# Side-chain substitutions in a minibinder against a bacterial HIT domain-containing protein

The target was a HIT domain-containing protein from bacteria.

Target sequence: MTMFELVPGLAAKDFVVDMKLCRVLFEDNRHYPWIFLVPRREKVKNMTFLTMEERLQLMREIALCEEVMSELFKPAQTNVAMIGNKTPQLHVHVIARFEGDPDWPGTVWDGHSEPYEAEKKKAVINDIKRSIMIKMADGRFCQH

Starting minibinder: GLSEKKRLRVALLALDSYARHGDVNSLVNAAEFIPEKYLTPEMRRRREQAKAWLEAGEPPTPEQKREQREFYRILLRAAREAYRRLQ

Backbone model:
Amino acid sequence: MTMFELVPGLAAKDFVVDMKLCRVLFEDNRHYPWIFLVPRREKVKNMTFLTMEERLQLMREIALCEEVMSELFKPAQTNVAMIGNKTPQLHVHVIARFEGDPDWPGTVWDGHSEPYEAEKKKAVINDIKRSIMIKMADGRFCQH
Amino acid sequence: GLSEKKRLRVALLALDSYARHGDVNSLVNAAEFIPEKYLTPEMRRRREQAKAWLEAGEPPTPEQKREQREFYRILLRAAREAYRRLQ
Repeated sequence: MTMFELVPGLAAKDFVVDMKLCRVLFEDNRHYPWIFLVPRREKVKNMTFLTMEERLQLMREIALCEEVMSELFKPAQTNVAMIGNKTPQLHVHVIARFEGDPDWPGTVWDGHSEPYEAEKKKAVINDIKRSIMIKMADGRFCQH
Repeated sequence: GLSEKKRLRVALLALDSYARHGDVNSLVNAAEFIPEKYLTPEMRRRREQAKAWLEAGEPPTPEQKREQREFYRILLRAAREAYRRLQ
């Protein structure tokens, strides 16, 4: 029996919601709304460890989350990335970026970080969670 | 707005999340998405209690955890029944 576990660095992030394949986590950085999609599969370092069907499902979930982030935050752009050098468990960043954010037009890796106030963080996480669940209920993205 | 069938699908997704993670936020979301007409007065009272637990922000006591699990089972039964009737 295989068991899905998050490595410590990802386990420390705030939980948002589970989708069909991915656990969605939240990065506590108020400069740009930032989530992670982590496929719930054991010993997956990158997409080569997933089956083709799993890769297709991952793309569907990434697309759903980009729609959510775009609708909620009205960003200038979203960034989608898979970078596993320090954290080798496959995780996909989905980040809402703004022309006025402190790292624009560069990437956010090792960029500015400041936490949300506690009540604001709870509200942002709940907005993302509810929006994801609503889109999953459309039947286009949530198949069991 | 969201149709009753879609609200019940969202509620079932939230209940699955509670079952896996035990987070009271998912339980509150489930209770909020179930259309009011499917909630008994007891369910409405438990919904308000769960919202108060969420707003307090403290880890649940063992008694509160037992009450949450009971509420979860009640909501799941109600949501499944309502969803089946709309099929």

All structures and effects on binding described here were computed, not measured.

## The loop between helices 1 and 2

The first variant, D23G, was predicted to bind much more weakly than the starting design. D23, in the loop joining the binder's first two helices, had formed a salt bridge with target K129. With glycine, the binder could not be placed reliably on the target. Added flexibility in the loop was a possible cause, but there were no dependable contacts to examine.

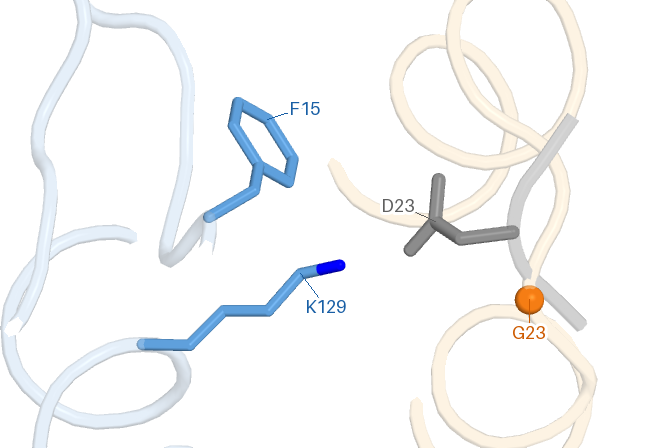
D23G is shown with the old side chain in gray, the new residue in orange, and target F15 and K129 in blue. Throughout, dashed lines are the polar contacts of just the one model drawn; the text follows the consensus of the predictions, so the two can differ.

D23F was also expected to hurt binding severely. The phenyl ring could not pair with target K129 as the carboxylate had, and again no reliable binding arrangement emerged. A bulky hydrophobic group seemed to suit this loop as poorly as having no side chain, and D23 stayed.

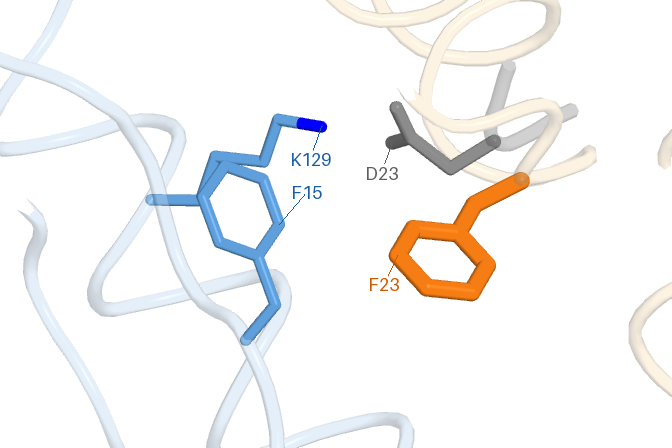
D23F is shown with target F15 and K129.

## Helix 3

L54W, in the binder's third helix, was predicted to strengthen binding. Leucine had only grazed target K122, whereas tryptophan lay against both K122 and N126. Binder W54 and its neighbor E55 also gained backbone hydrogen bonds to K122. The broad indole ring probably bridged a gap that leucine could not fill. This variant became the best design so far, and W54 was carried forward.

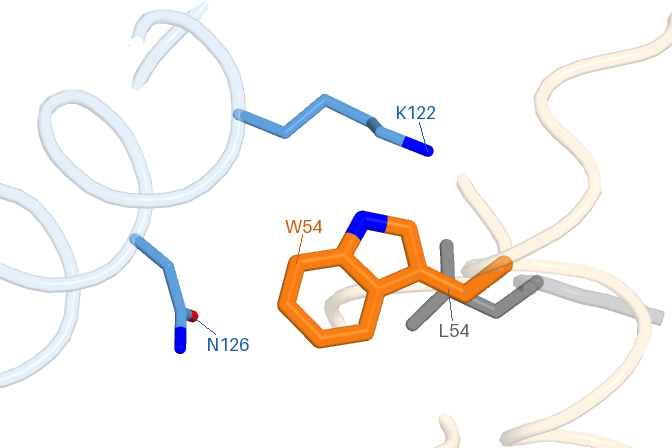
L54W is shown with target K122 and N126.

## Ring side chains on helices 1 and 2

H21G, near the end of binder helix 1, gave a far poorer predicted binder than the best design so far. Histidine had rested against the target's strand residues F15 and D18 and hydrogen-bonded to D18. Glycine made no lasting contact, and binder K6 also lost its packing against target I134. The side chain appeared to anchor this end of the helix, and H21 was retained.

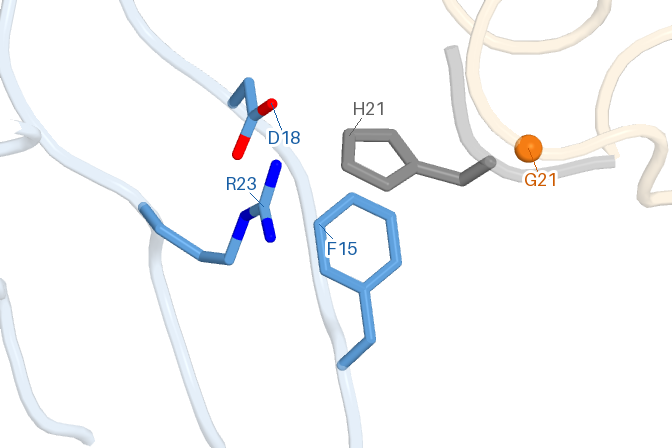
H21G is shown with target F15, D18 and R23.

In binder helix 2, F33L was predicted to be deleterious. Phenylalanine had packed against R130 and I134 on the target helix, while leucine only brushed R130. Packing was also lost between binder K6 and target I134, and between binder N29 and target M133. Hydrophobicity alone seemed insufficient, perhaps because the shorter, branched side chain lacked reach.

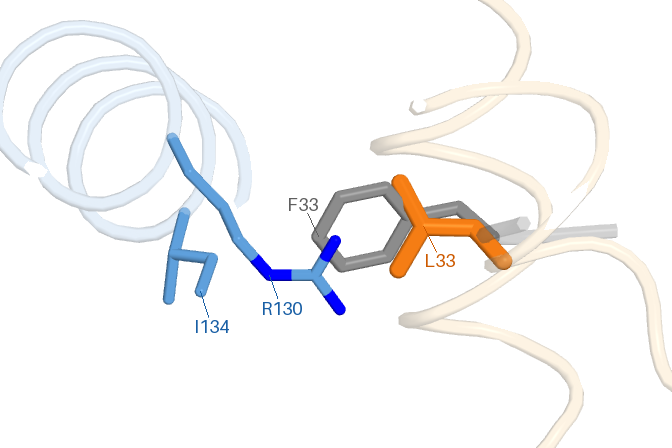
F33L is shown with target R130 and I134.

F33M was predicted to be roughly neutral. Methionine maintained packing against target R130, though not I134. Binder N29 and E32 lost their hydrogen bond and salt bridge to R130, and binder H21 its packing against target D18, at little apparent cost. A long, flexible side chain could plausibly do much of the ring's work, but it offered no clear gain and F33 stayed.

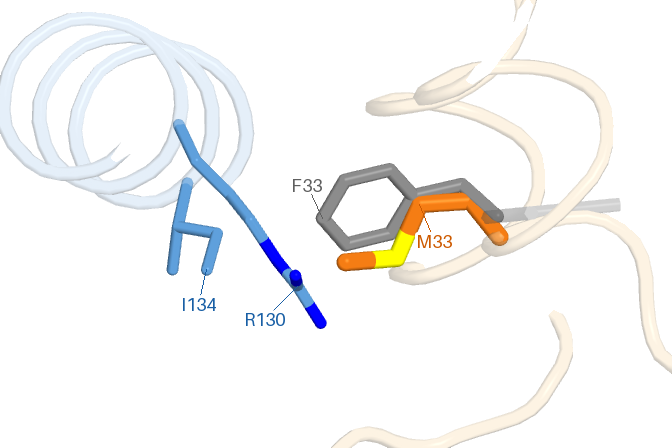
F33M is shown with target R130 and I134.

## Helix 1 and the adjoining loop

L12I, in binder helix 1, was expected neither to help nor to hurt. Leucine had touched H144, the last residue of the target chain, and isoleucine had no consistent partner. Chain ends are often mobile, which may explain why this contact mattered so little. The substitution was not kept.

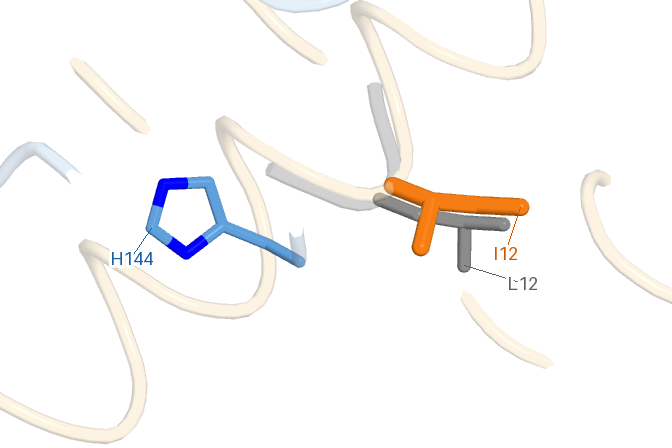
L12I is shown with target H144.

In the binder loop, D23Q left predicted binding about the same. Glutamine gave up the salt bridge to target K129 and lay against target F15. Binder H21 lost its packing against target D18, and binder N29 its hydrogen bond to target R130. The charge thus seemed dispensable, and glycine and phenylalanine may have fared badly for lack of a polar side chain, although they were tested before W54 was present. D23 was retained.

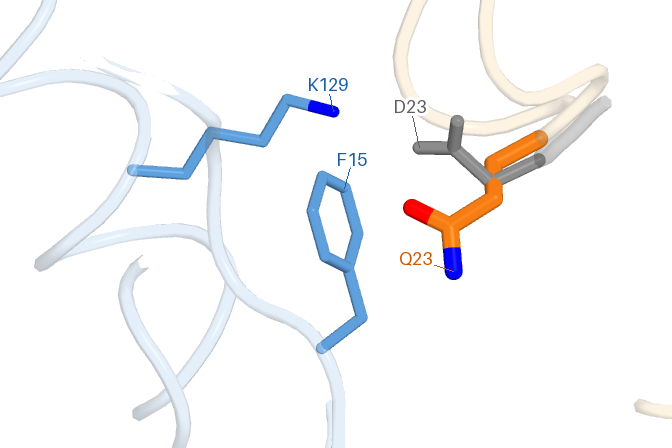
D23Q is shown with target F15 and K129.

The H21Y variant was predicted to bind about as tightly as the best design so far. Tyrosine lost histidine's contacts with target D18 but packed against target F15 and R23. Nearby, binder S17 gained a hydrogen bond to the backbone of D18, and binder R20 settled against target D18 and R40. Binder W54 lost its backbone hydrogen bond to target K122. An aromatic ring beside F15, together with the new contacts, apparently balanced the losses, and H21 stayed.

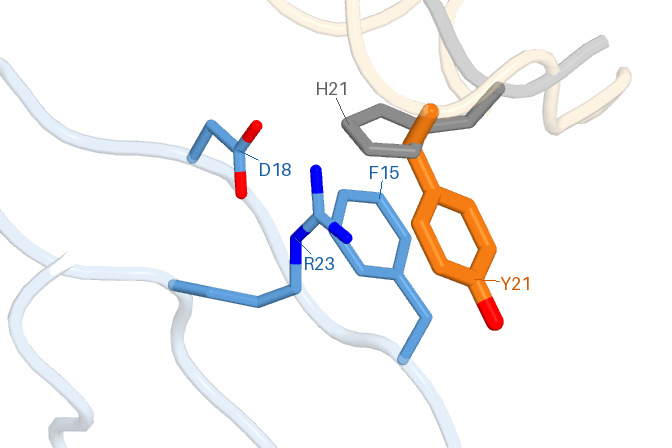
H21Y is shown with target F15, D18 and R23.

## Packing positions on helices 3 and 1

W54A was predicted to weaken binding greatly. Alanine made only marginal contact with target K122, giving up tryptophan's packing against K122 and N126 and its backbone hydrogen bond. Binder E55 also came close to the similarly charged target E119. Taken with the leucine result, this suggested that position 54 needed a large side chain to seat helix 3.

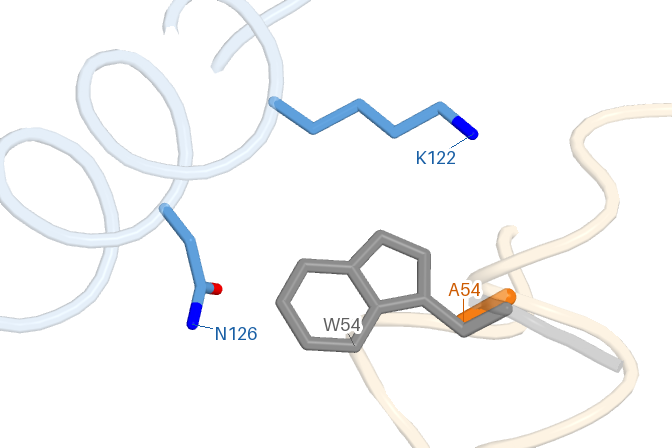
W54A is shown with target K122 and N126.

L13S, in the middle of binder helix 1, was predicted to be strongly deleterious. Leucine had nestled against target M136 and A137, whereas serine scarcely reached M136. A small polar group probably left this hydrophobic patch poorly covered, and L13 was retained. Although adjacent in sequence, binder L12 and L13 point in different directions, since a helix turns about 100 degrees per residue.

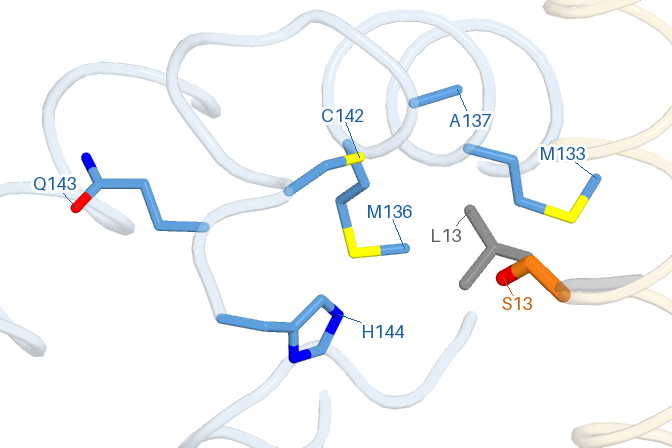
L13S is shown with target M133, M136, A137, C142, Q143 and H144.

H21L produced a poorer predicted binder and was not kept. Leucine still packed against target F15 but lost both the packing and the hydrogen bond with D18. Binder R20 gained a salt bridge to D18 while approaching the positive charge of target R23. Across the series, histidine and tyrosine ranked above leucine, and glycine ranked lowest. This suggested that covering F15 was useful and that a flat ring with a polar group served best.

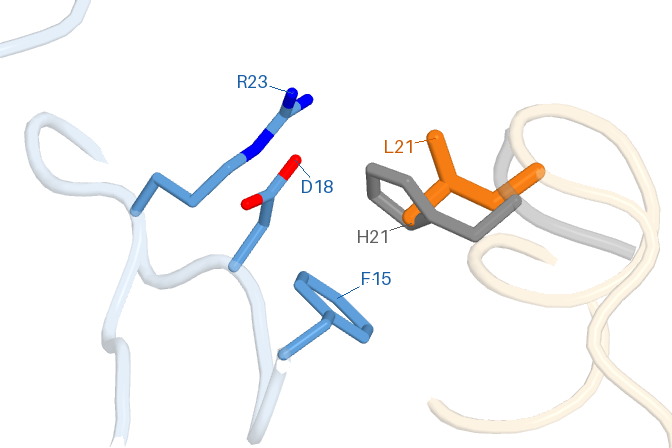
H21L is shown with target F15, D18 and R23.

## The middle of helices 2 and 1

N29H, in binder helix 2, was expected to hurt binding considerably. Asparagine had hydrogen-bonded to target N126 and R130 and packed against R130 and M133. Histidine touched target N126, K129 and M133 but made neither hydrogen bond. Binder E32 lost its salt bridge to R130, and binder H21 let go of target D18, which binder S17 and R20 contacted instead. The ring probably fitted poorly where a compact amide had both donated and accepted hydrogen bonds, and N29 stayed.

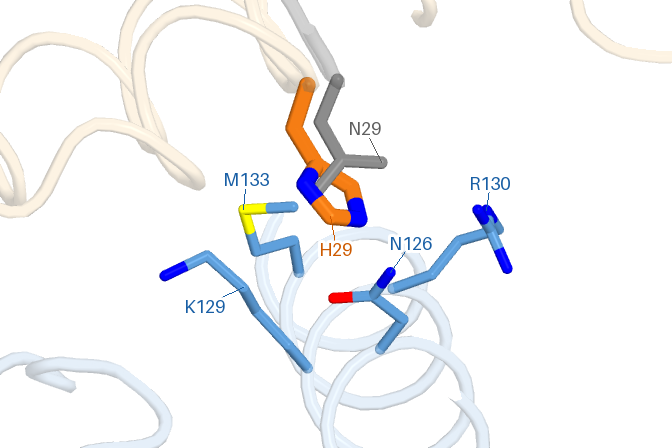
N29H is shown with target N126, K129, R130 and M133.

On helix 1, L12E was predicted to be essentially neutral and was not adopted. Like isoleucine, glutamate lost the contact with target H144 and found no stable replacement. Binder H21 also stopped packing against target D18. Tolerance of both a hydrophobic and a charged substitute suggested that position 12 lay at the margin of the interface.

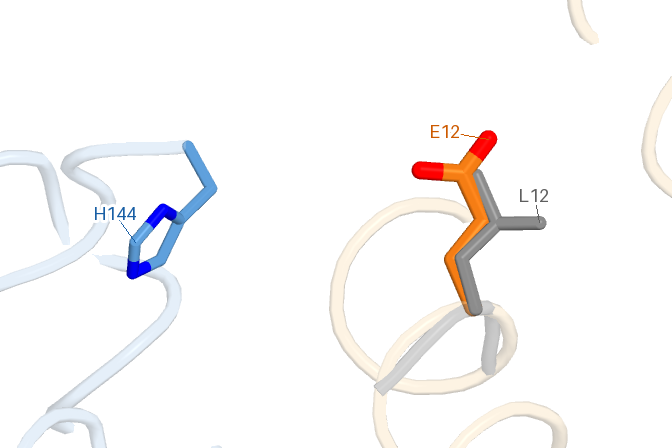
L12E is shown with target H144.

## The target-facing side of helix 2

The N25V variant was predicted to bind more tightly. Asparagine, near the start of binder helix 2, had hydrogen-bonded to target N126. Valine instead packed against N126 and K129, while binder H21 lost its packing against target D18. Even polar residues offer nonpolar surface, especially lysine with its long carbon chain, and covering it may have been worth more than a hydrogen bond that competed with water. V25 joined W54 in the best design so far.

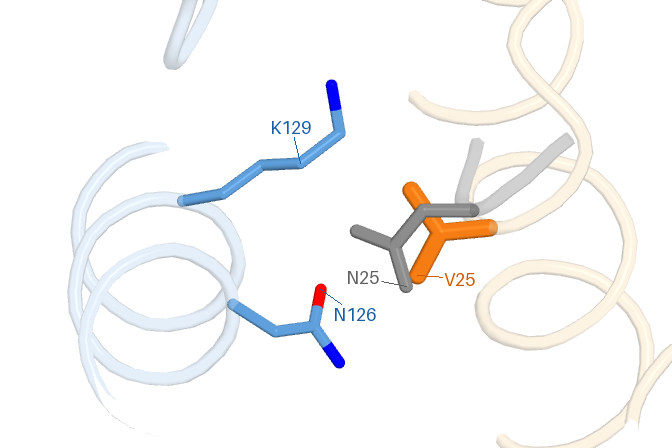
N25V is shown with target N126 and K129.

On that background, N29E was predicted to weaken binding. Glutamate kept a hydrogen bond to target N126 and packing against M133, and it formed a salt bridge with R130. Binder E32 lost its own bridge to R130, and binder K6 gained packing against target D138. One ion pair may simply have replaced another, while asparagine's close fit against R130 was lost. N29 was retained.

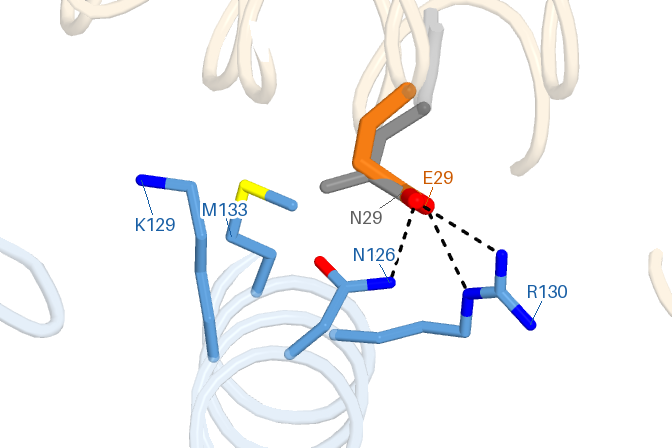
N29E is shown with target N126, K129, R130 and M133.

F33V was expected to hurt binding and was not carried forward. Valine held neither of phenylalanine's contacts with target R130 and I134. Also lost were the hydrogen bond from binder S17 to target K129, the packing of binder N29 against target M133, and the salt bridge from binder E32 to R130. As with leucine, a short, branched side chain seemed unable to span the distance that phenylalanine and methionine could.

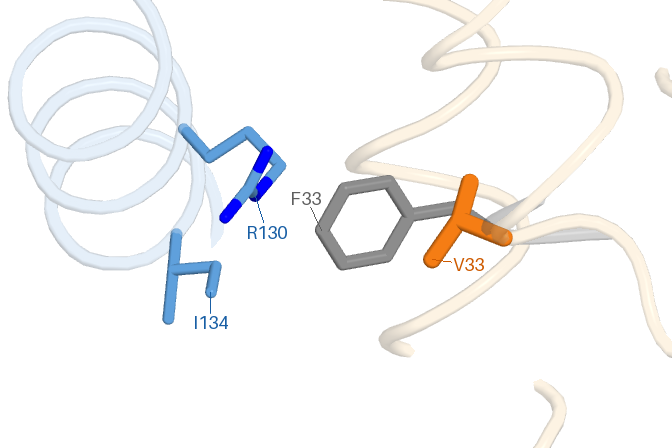
F33V is shown with target R130 and I134.

S26D, early in binder helix 2, was predicted to be beneficial. Serine's hydrogen bond to target K129 became a salt bridge. That lysine gave up its bonds to binder S17 and D23, and binder N29 no longer packed against target M133. Position 26 was perhaps a better place than the loop from which to present a carboxylate to K129. The substitution was kept.

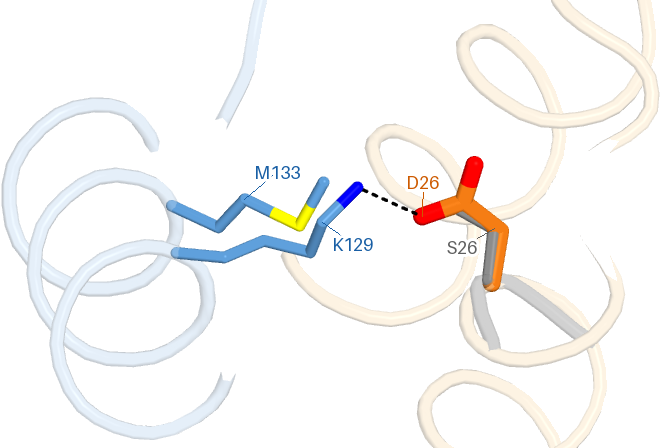
S26D is shown with target K129 and M133.

## The interface as a whole

The best design overall combined N25V, S26D and L54W. It was predicted to bind much more tightly than the starting design, and its interface was modelled with confidence.

Final minibinder: GLSEKKRLRVALLALDSYARHGDVVDLVNAAEFIPEKYLTPEMRRRREQAKAWWEAGEPPTPEQKREQREFYRILLRAAREAYRRLQ

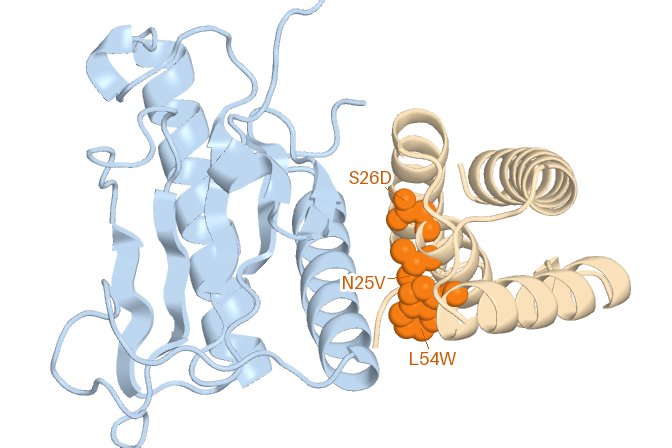
The final complex is shown with the target in pale blue, the binder in pale orange, and the side chains that differ from the start as orange spheres.

The predictions favored a binder that covered the target helix from K122 to A137 with side chains long enough to reach it. These were tryptophan at binder position 54 against target K122 and N126, leucine at 13 against M133, M136 and A137, and phenylalanine or methionine at 33 against R130. On the target's strands, F15 was best met by histidine or tyrosine at binder position 21.

Around the target's polar N126, K129 and R130, the predictions favored valine at binder position 25 for packing, aspartate at 26 for a salt bridge, and asparagine at 29 for compact hydrogen bonding. Binder position 23 accepted either aspartate or glutamine, and position 12 tolerated both substitutes tried.

The binder residues to avoid, by the same predictions, were serine at 13, glycine or leucine at 21, glycine or phenylalanine at 23, histidine or glutamate at 29, leucine or valine at 33, and a small side chain such as alanine at 54.